How does a protein grip a surface where greasy side chains lie right beside charged ones? This largely helical site on bacterial DNA primase mixes tryptophan, leucine and valine with glutamate and lysine, so a binder has to cover the nonpolar parts while leaving the charges either a partner or access to water. Our binder is a nanobody, which reaches the site with three loops, CDR1, CDR2 and CDR3.

Target sequence: MAHQSHLRPDSARIGTIDFPTVNRAALAALPALLGRWLPDGKKQGHEWVSRNPKRGDRKPGSFSVNLNTGRWADFAEADARGGDVISLAAYLASVTQYEAACELAKMLGLKGGAE

Starting nanobody: EVQLQASGGGLVQAGGSLRLSCAASGRTSDIWFTAWFRQAPGKEREFVTAIAWSSGRTSYTDSVKGRFTISRDNAKNTVYLEMNSLKPEDTAVYYCATLTMSNLPTVRLAEAYAYWGQGTQVTVSS

Computed backbone of the complex, before any changes:
Amino acid sequence: MAHQSHLRPDSARIGTIDFPTVNRAALAALPALLGRWLPDGKKQGHEWVSRNPKRGDRKPGSFSVNLNTGRWADFAEADARGGDVISLAAYLASVTQYEAACELAKMLGLKGGAE
Amino acid sequence: EVQLQASGGGLVQAGGSLRLSCAASGRTSDIWFTAWFRQAPGKEREFVTAIAWSSGRTSYTDSVKGRFTISRDNAKNTVYLEMNSLKPEDTAVYYCATLTMSNLPTVRLAEAYAYWGQGTQVTVSS
Repeated sequence: MAHQSHLRPDSARIGTIDFPTVNRAALAALPALLGRWLPDGKKQGHEWVSRNPKRGDRKPGSFSVNLNTGRWADFAEADARGGDVISLAAYLASVTQYEAACELAKMLGLKGGAE
Repeated sequence: EVQLQASGGGLVQAGGSLRLSCAASGRTSDIWFTAWFRQAPGKEREFVTAIAWSSGRTSYTDSVKGRFTISRDNAKNTVYLEMNSLKPEDTAVYYCATLTMSNLPTVRLAEAYAYWGQGTQVTVSS
């Protein structure tokens, strides 16, 4: 049902970003992205651990991103968590997940693949 | 490299209006957000507003909501700030800056912005 070719032309008119594809590509690049996005962070096992830049928290350790899955959370803020790199970018930039996905796809060179 | 040219500042009476411009040149295709920051004498630089170039999504600090409007003209690579109902506390040097996806983490933090224009002075007299 979701694989019907008829739906792809209509989806292209309304903006067709394949979130799973973007998340997989972003996850593959995640260590490099986190070095730029959360530069005060450090790798601890499979986690990138840093301060939460949105709260002005000066000590590293409250914000964590799993390098294998892209899941993330701020342990100091119950509602600040997400399951993938798109949601992380959306949280950090204070934008919708759709907008974050579009911009990630652009940065990762995925635009042509979606069409 | 992105170069930014801010202009449009000046002296205006309280209640008046000004329009600032931020013209971008260079590698403008990488820009995600253009933001305005301002710095009053003796104060830290503070976020005012931002716009995403592709989506048009905007963000405003609370003290300017309803009075300031940010907009973009992608054909001219220019972002505008319409400032209405100006108050003496709006007096500051206004800077425009750009954010790319490579420079995340947050739209409201000056330290996230890679490219900055020269400031333009806005002075609001009582």

Every structure and effect on binding here comes from computation, not experiment. Each mutant is made from the best design so far, the incumbent, and compared with it. Residues are numbered sequentially along each chain rather than by an antibody scheme, and all swaps are in the binder.

Problem: P105 in CDR3 rests against the target's P53. What does P105S do?

Solution: Predicted affinity falls, and the mutant cannot be placed reliably on the target. Proline offers a nonpolar ring and restrains the backbone, and serine probably replaces neither function.

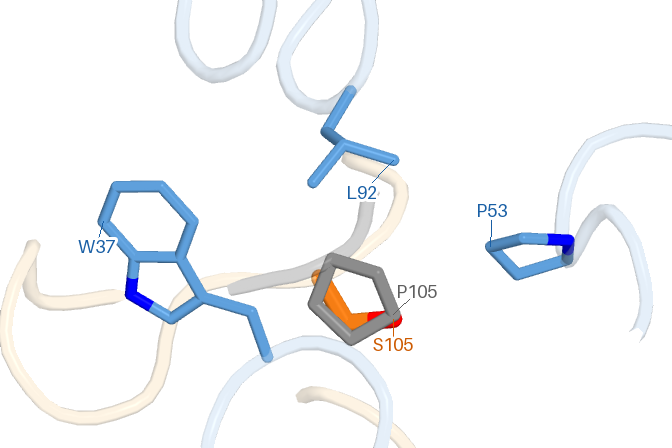
P105S beside target W37, P53 and L92, with the old side chain gray, the new one orange and target residues blue. Dashes in these pictures mark polar contacts in a single prediction; the text goes by what most predictions agree on, which may be fewer bonds.

Problem: M101 in CDR3 lies against target W37, E103, L104 and M107, and its backbone hydrogen-bonds to W37. How does M101S fare?

Solution: The predicted loss is large, with no trustworthy bound structure. Serine could still offer the backbone bond, so the likely cost is the long, flexible side chain that covered this mostly hydrophobic patch.

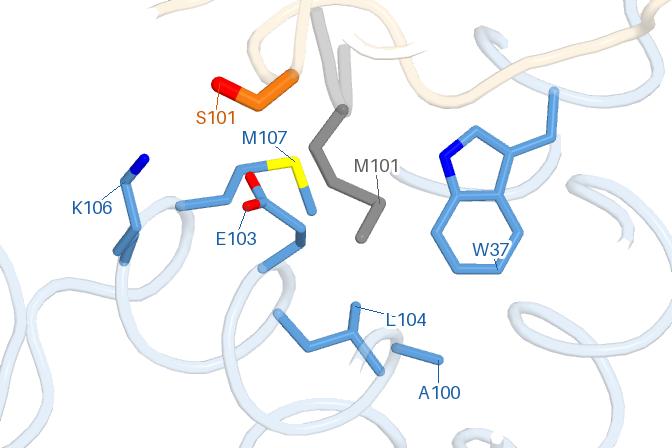
M101S with target W37, E103, L104 and M107.

Problem: T106 in CDR3 contacts P53 and K54 in a target loop. What follows from T106P?

Solution: The mutant is predicted to bind worse, and its position on the target is uncertain. Proline removes a backbone NH and limits backbone angles, which may distort this stretch of CDR3.

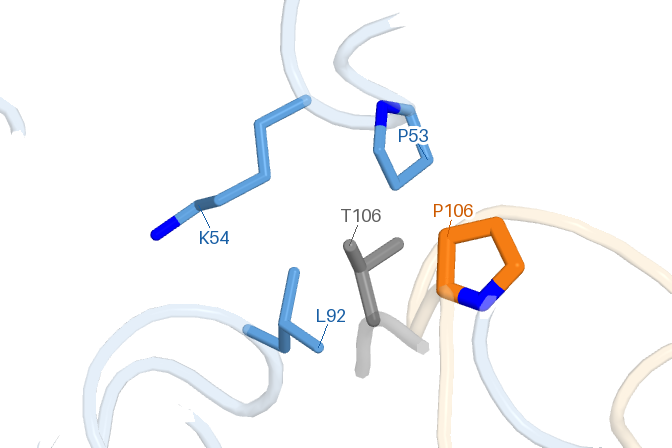
T106P near target P53, K54 and L92.

Problem: The binder's L104, in CDR3, touches target W37, A89, L92 and A93. What happens with L104W?

Solution: This swap is predicted to be damaging. No dependable model of the complex emerges, but tryptophan's rigid double ring may be too bulky here, even among hydrophobic neighbours.

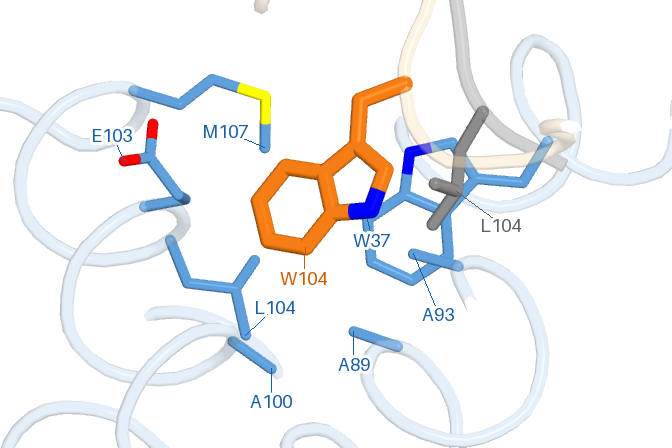
Binder L104W with target W37, A89, A93 and L104.

Problem: A52 in CDR2 just grazes target E99, while S102 in CDR3 brushes target R36, W37 and M107. What does A52M/S102A bring?

Solution: Predicted affinity rises, and this mutant becomes the incumbent. M52 lies against target V95 and E99, while A102 keeps the same faint contacts as serine. Methionine's longer reach is a plausible explanation, but the swaps arrive together and neither can take the credit alone.

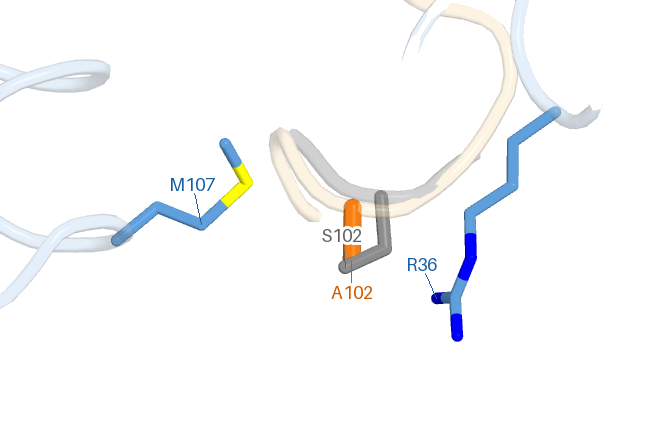
S102A beside target R36 and M107.

Problem: F33 in CDR1 leans on target V95, and A102 in CDR3 skims target R36, W37 and M107. How does F33I/A102V compare?

Solution: It is predicted to bind far worse, with no convincing placement. Both new side chains branch close to the backbone. Losing the aromatic ring at 33, crowding position 102, or both could be responsible.

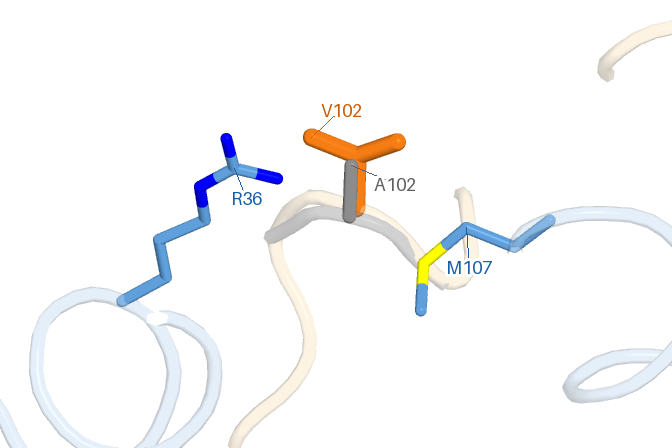
A102V beside target R36 and M107.

Problem: S29 in CDR1 makes a backbone hydrogen bond to target K106. What is the effect of S29E?

Solution: The swap is predicted to be tolerated, leaving affinity about level, and the incumbent stays. E29 keeps the backbone bond and forms no salt bridge with the lysine. A contact made through the backbone probably depends little on this side chain.

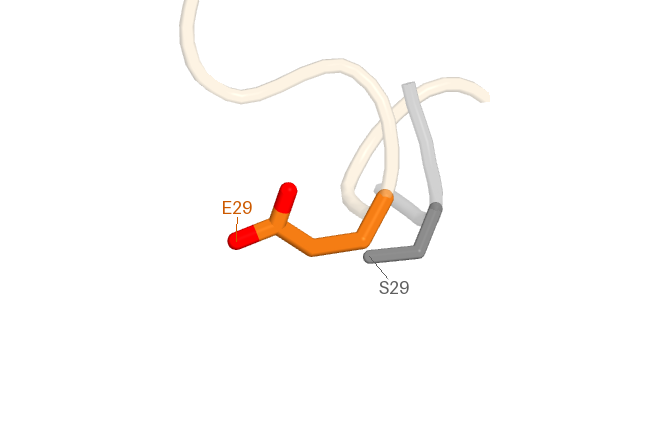
S29E, with no target residue close enough to draw.

Problem: R57 in CDR2 lies on target V95 and forms a salt bridge with target E99. Where does R57E lead?

Solution: Predicted affinity falls steeply, and the bound arrangement is unresolved. The likely cause is that an attractive pair of charges becomes two carboxylates that repel each other.

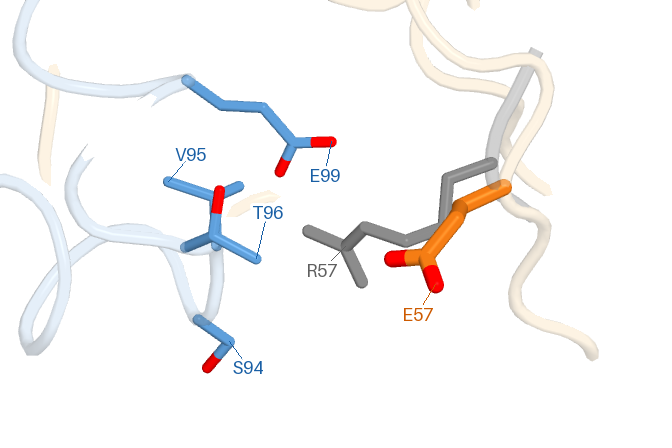
R57E near target S94, V95, T96 and E99.

Problem: In the incumbent, the binder's L104 in CDR3 rests on target W37 alone. What does L104Y do?

Solution: The result is a predicted loss. Y104 contacts target R36 and W37 and hydrogen-bonds to the W37 backbone, but the binder's M101 loses touch with target A89. Accommodating the ring may shift the loop at a cost greater than the new contacts repay.

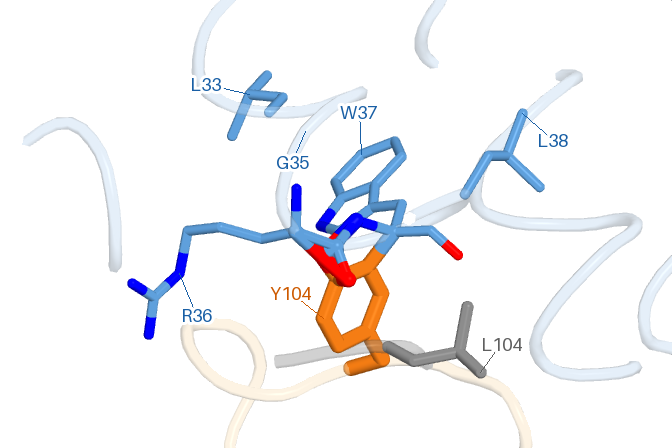
L104Y with target G35, R36, W37 and L38.

Problem: N103 in CDR3 has a backbone hydrogen bond to target W37. How does N103I fare?

Solution: It is predicted to bind worse, and I103 makes no lasting contact with the target. Asparagine adopts backbone shapes that are difficult for isoleucine, so here the side chain may matter by positioning the backbone.

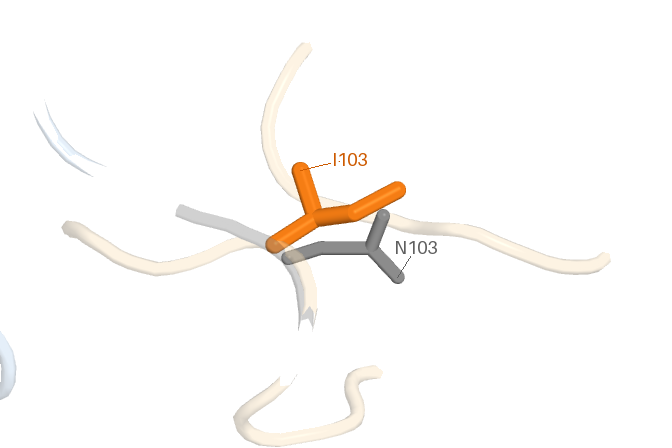
N103I, with no target residue near enough to be shown.

Problem: In CDR1, I31 lightly touches target E103 and K106, and F33 sits against target V95. What comes of I31P/F33R?

Solution: A large predicted loss follows, without a reliable structure to inspect. Proline may bend the loop, and arginine brings a charge to a nonpolar contact. Both mutants that replace F33 do badly, which suggests its ring matters, though each carries a second swap.

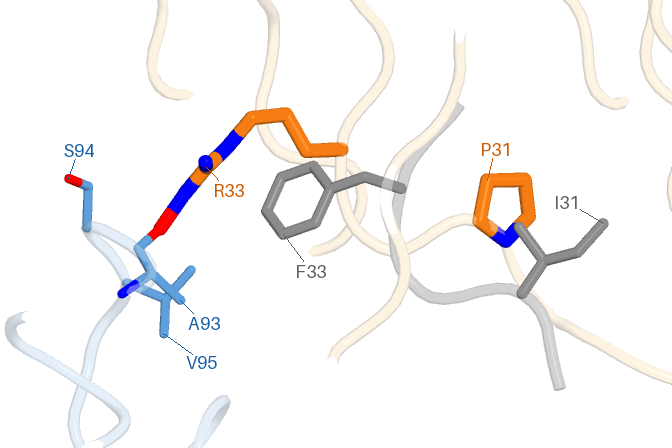
I31P/F33R near target A93, S94 and V95.

Problem: M52 in CDR2 stretches across target V95 and E99. What happens with M52H?

Solution: Predicted affinity drops sharply, and no clear binding mode emerges. Histidine's stiff, polar ring probably cannot follow the surface as methionine's flexible chain does.

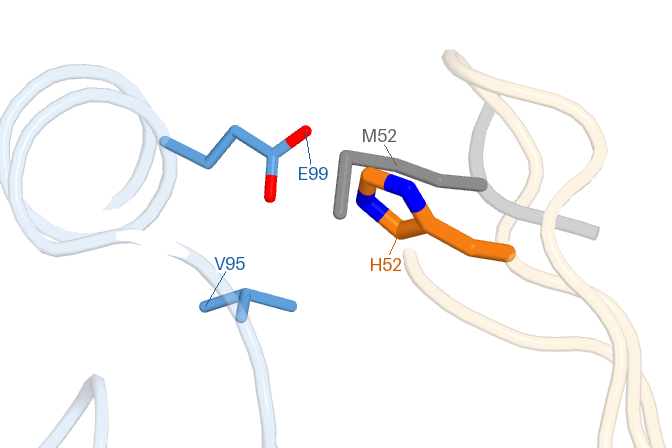
M52H beside target V95 and E99.

Problem: W32 in CDR1 covers target A93, V95 and E103. How does W32F compare?

Solution: The predicted gain is large, and the mutant takes over as incumbent. F32 keeps all three contacts. In CDR2, M52 now reaches target E103, S54 hydrogen-bonds to that glutamate, and S55 settles against target E99, although M101 in CDR3 loses target A89. The smaller ring seems to cover the same patch while letting CDR2 fit more closely.

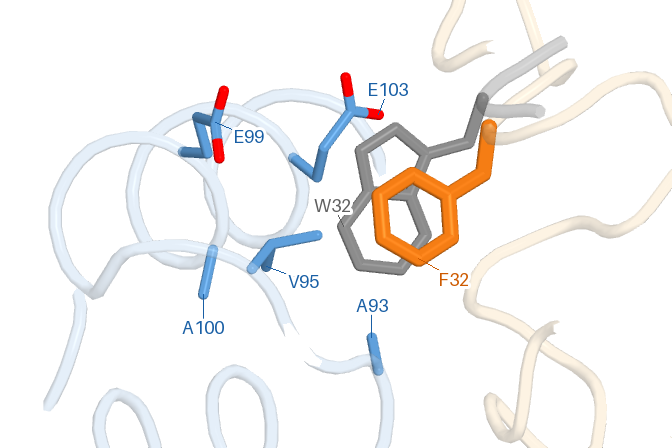
W32F with target A93, V95, E99 and E103.

Problem: The binder's L104 in CDR3 still lies against target W37. What does L104A do?

Solution: This swap is predicted to be strongly advantageous and is carried into the new incumbent. A104 still touches W37, while the binder's M101 regains target A89 and A102 closes onto target M107. Since tryptophan and tyrosine both fare worse than leucine, the likely lesson is that a small residue here lets its neighbours seat properly.

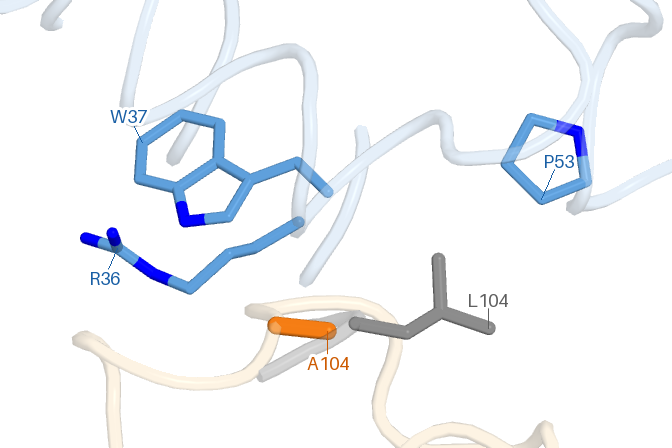
L104A near target R36, W37 and P53.

Problem: D30 in CDR1 grazes target K106, while R57 in CDR2 contacts target V95 and E99, forming a salt bridge with the latter. What is the effect of D30N/R57E?

Solution: Predicted affinity falls. N30 remains at the fringe of K106, E57 scarcely reaches E99, and the binder's I31 loses a backbone hydrogen bond to K106. The missing salt bridge is the main suspect, given the result for R57E alone. The milder fall cannot be credited to D30N, because the incumbent has also changed.

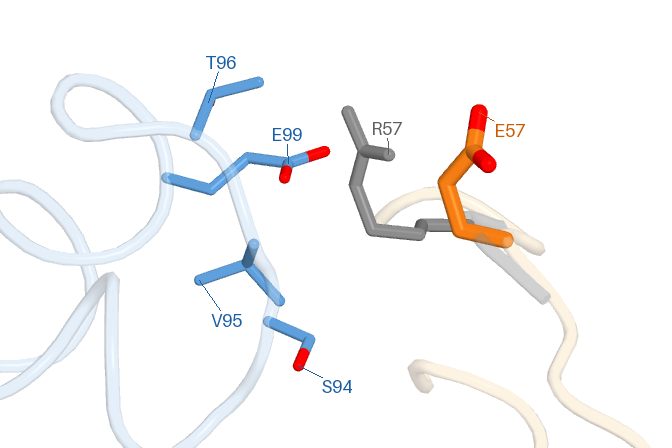
R57E with target S94, V95, T96 and E99.

Problem: P105 in CDR3 now sits against target W37 and L92. What follows from P105W?

Solution: The mutant is predicted to bind much worse. W105 touches target W37, A89, A93, E103 and L104 and makes a hydrogen bond between its backbone and that of A93, while the binder's M101 picks up target K106. However, backbone hydrogen bonds disappear from the binder's S29 and I31 to K106, and from M101 to W37. The big ring probably wins its contacts by levering the rest of the interface out of position.

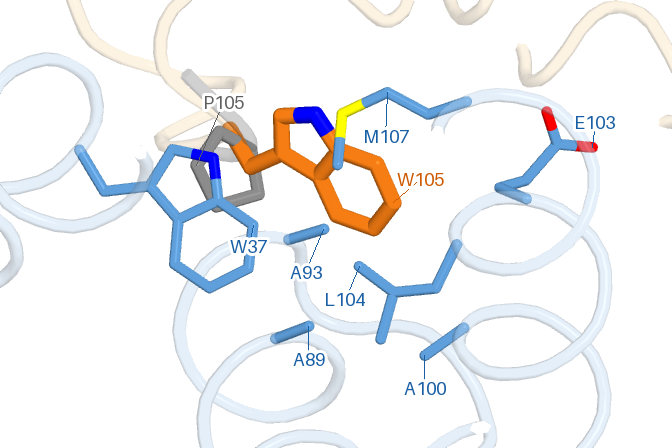
P105W with target W37, A89, A93, E103 and L104.

The best design overall carries W32F/A52M/S102A/L104A. It is predicted to bind far better than the starting nanobody, and its interface is modelled with confidence.

Final sequence: EVQLQASGGGLVQAGGSLRLSCAASGRTSDIFFTAWFRQAPGKEREFVTAIMWSSGRTSYTDSVKGRFTISRDNAKNTVYLEMNSLKPEDTAVYYCATLTMANAPTVRLAEAYAYWGQGTQVTVSS

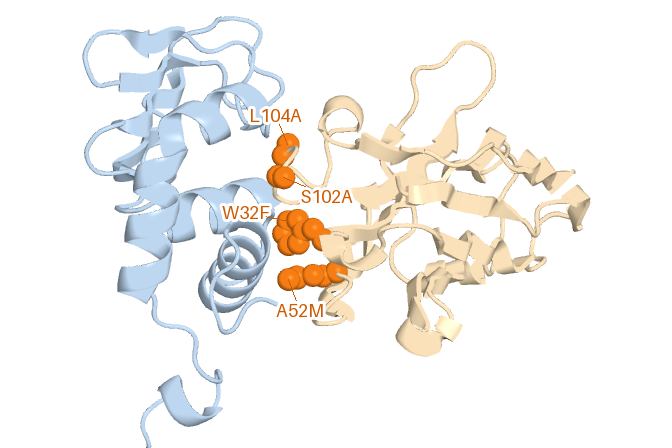
The whole final complex, with the target pale blue, the binder pale orange and side chains that differ from the start as orange spheres.

For this target, the predictions favor a hydrophobic anchor in CDR3 with compact neighbours. A long, flexible M101 spreads over target W37, A89, E103, L104 and M107, supported by a small alanine at binder position 104 and proline at 105. Asparagine at 103 and threonine at 106 are each preferred to the one alternative tried. In CDR1, phenylalanine is favored over tryptophan at 32, and F33 appears worth keeping against target V95.

CDR2 handles the target's acidic residues: a positive R57 pairs with E99, S54 and S55 hydrogen-bond to E103 and E99 respectively, and a flexible M52 lies along both. The predictions argue against a negative charge at binder position 57, histidine at 52, a short polar residue at 101, and large aromatic rings at 104 or 105. They favor side chains sized so that all three loops can sit on the target together.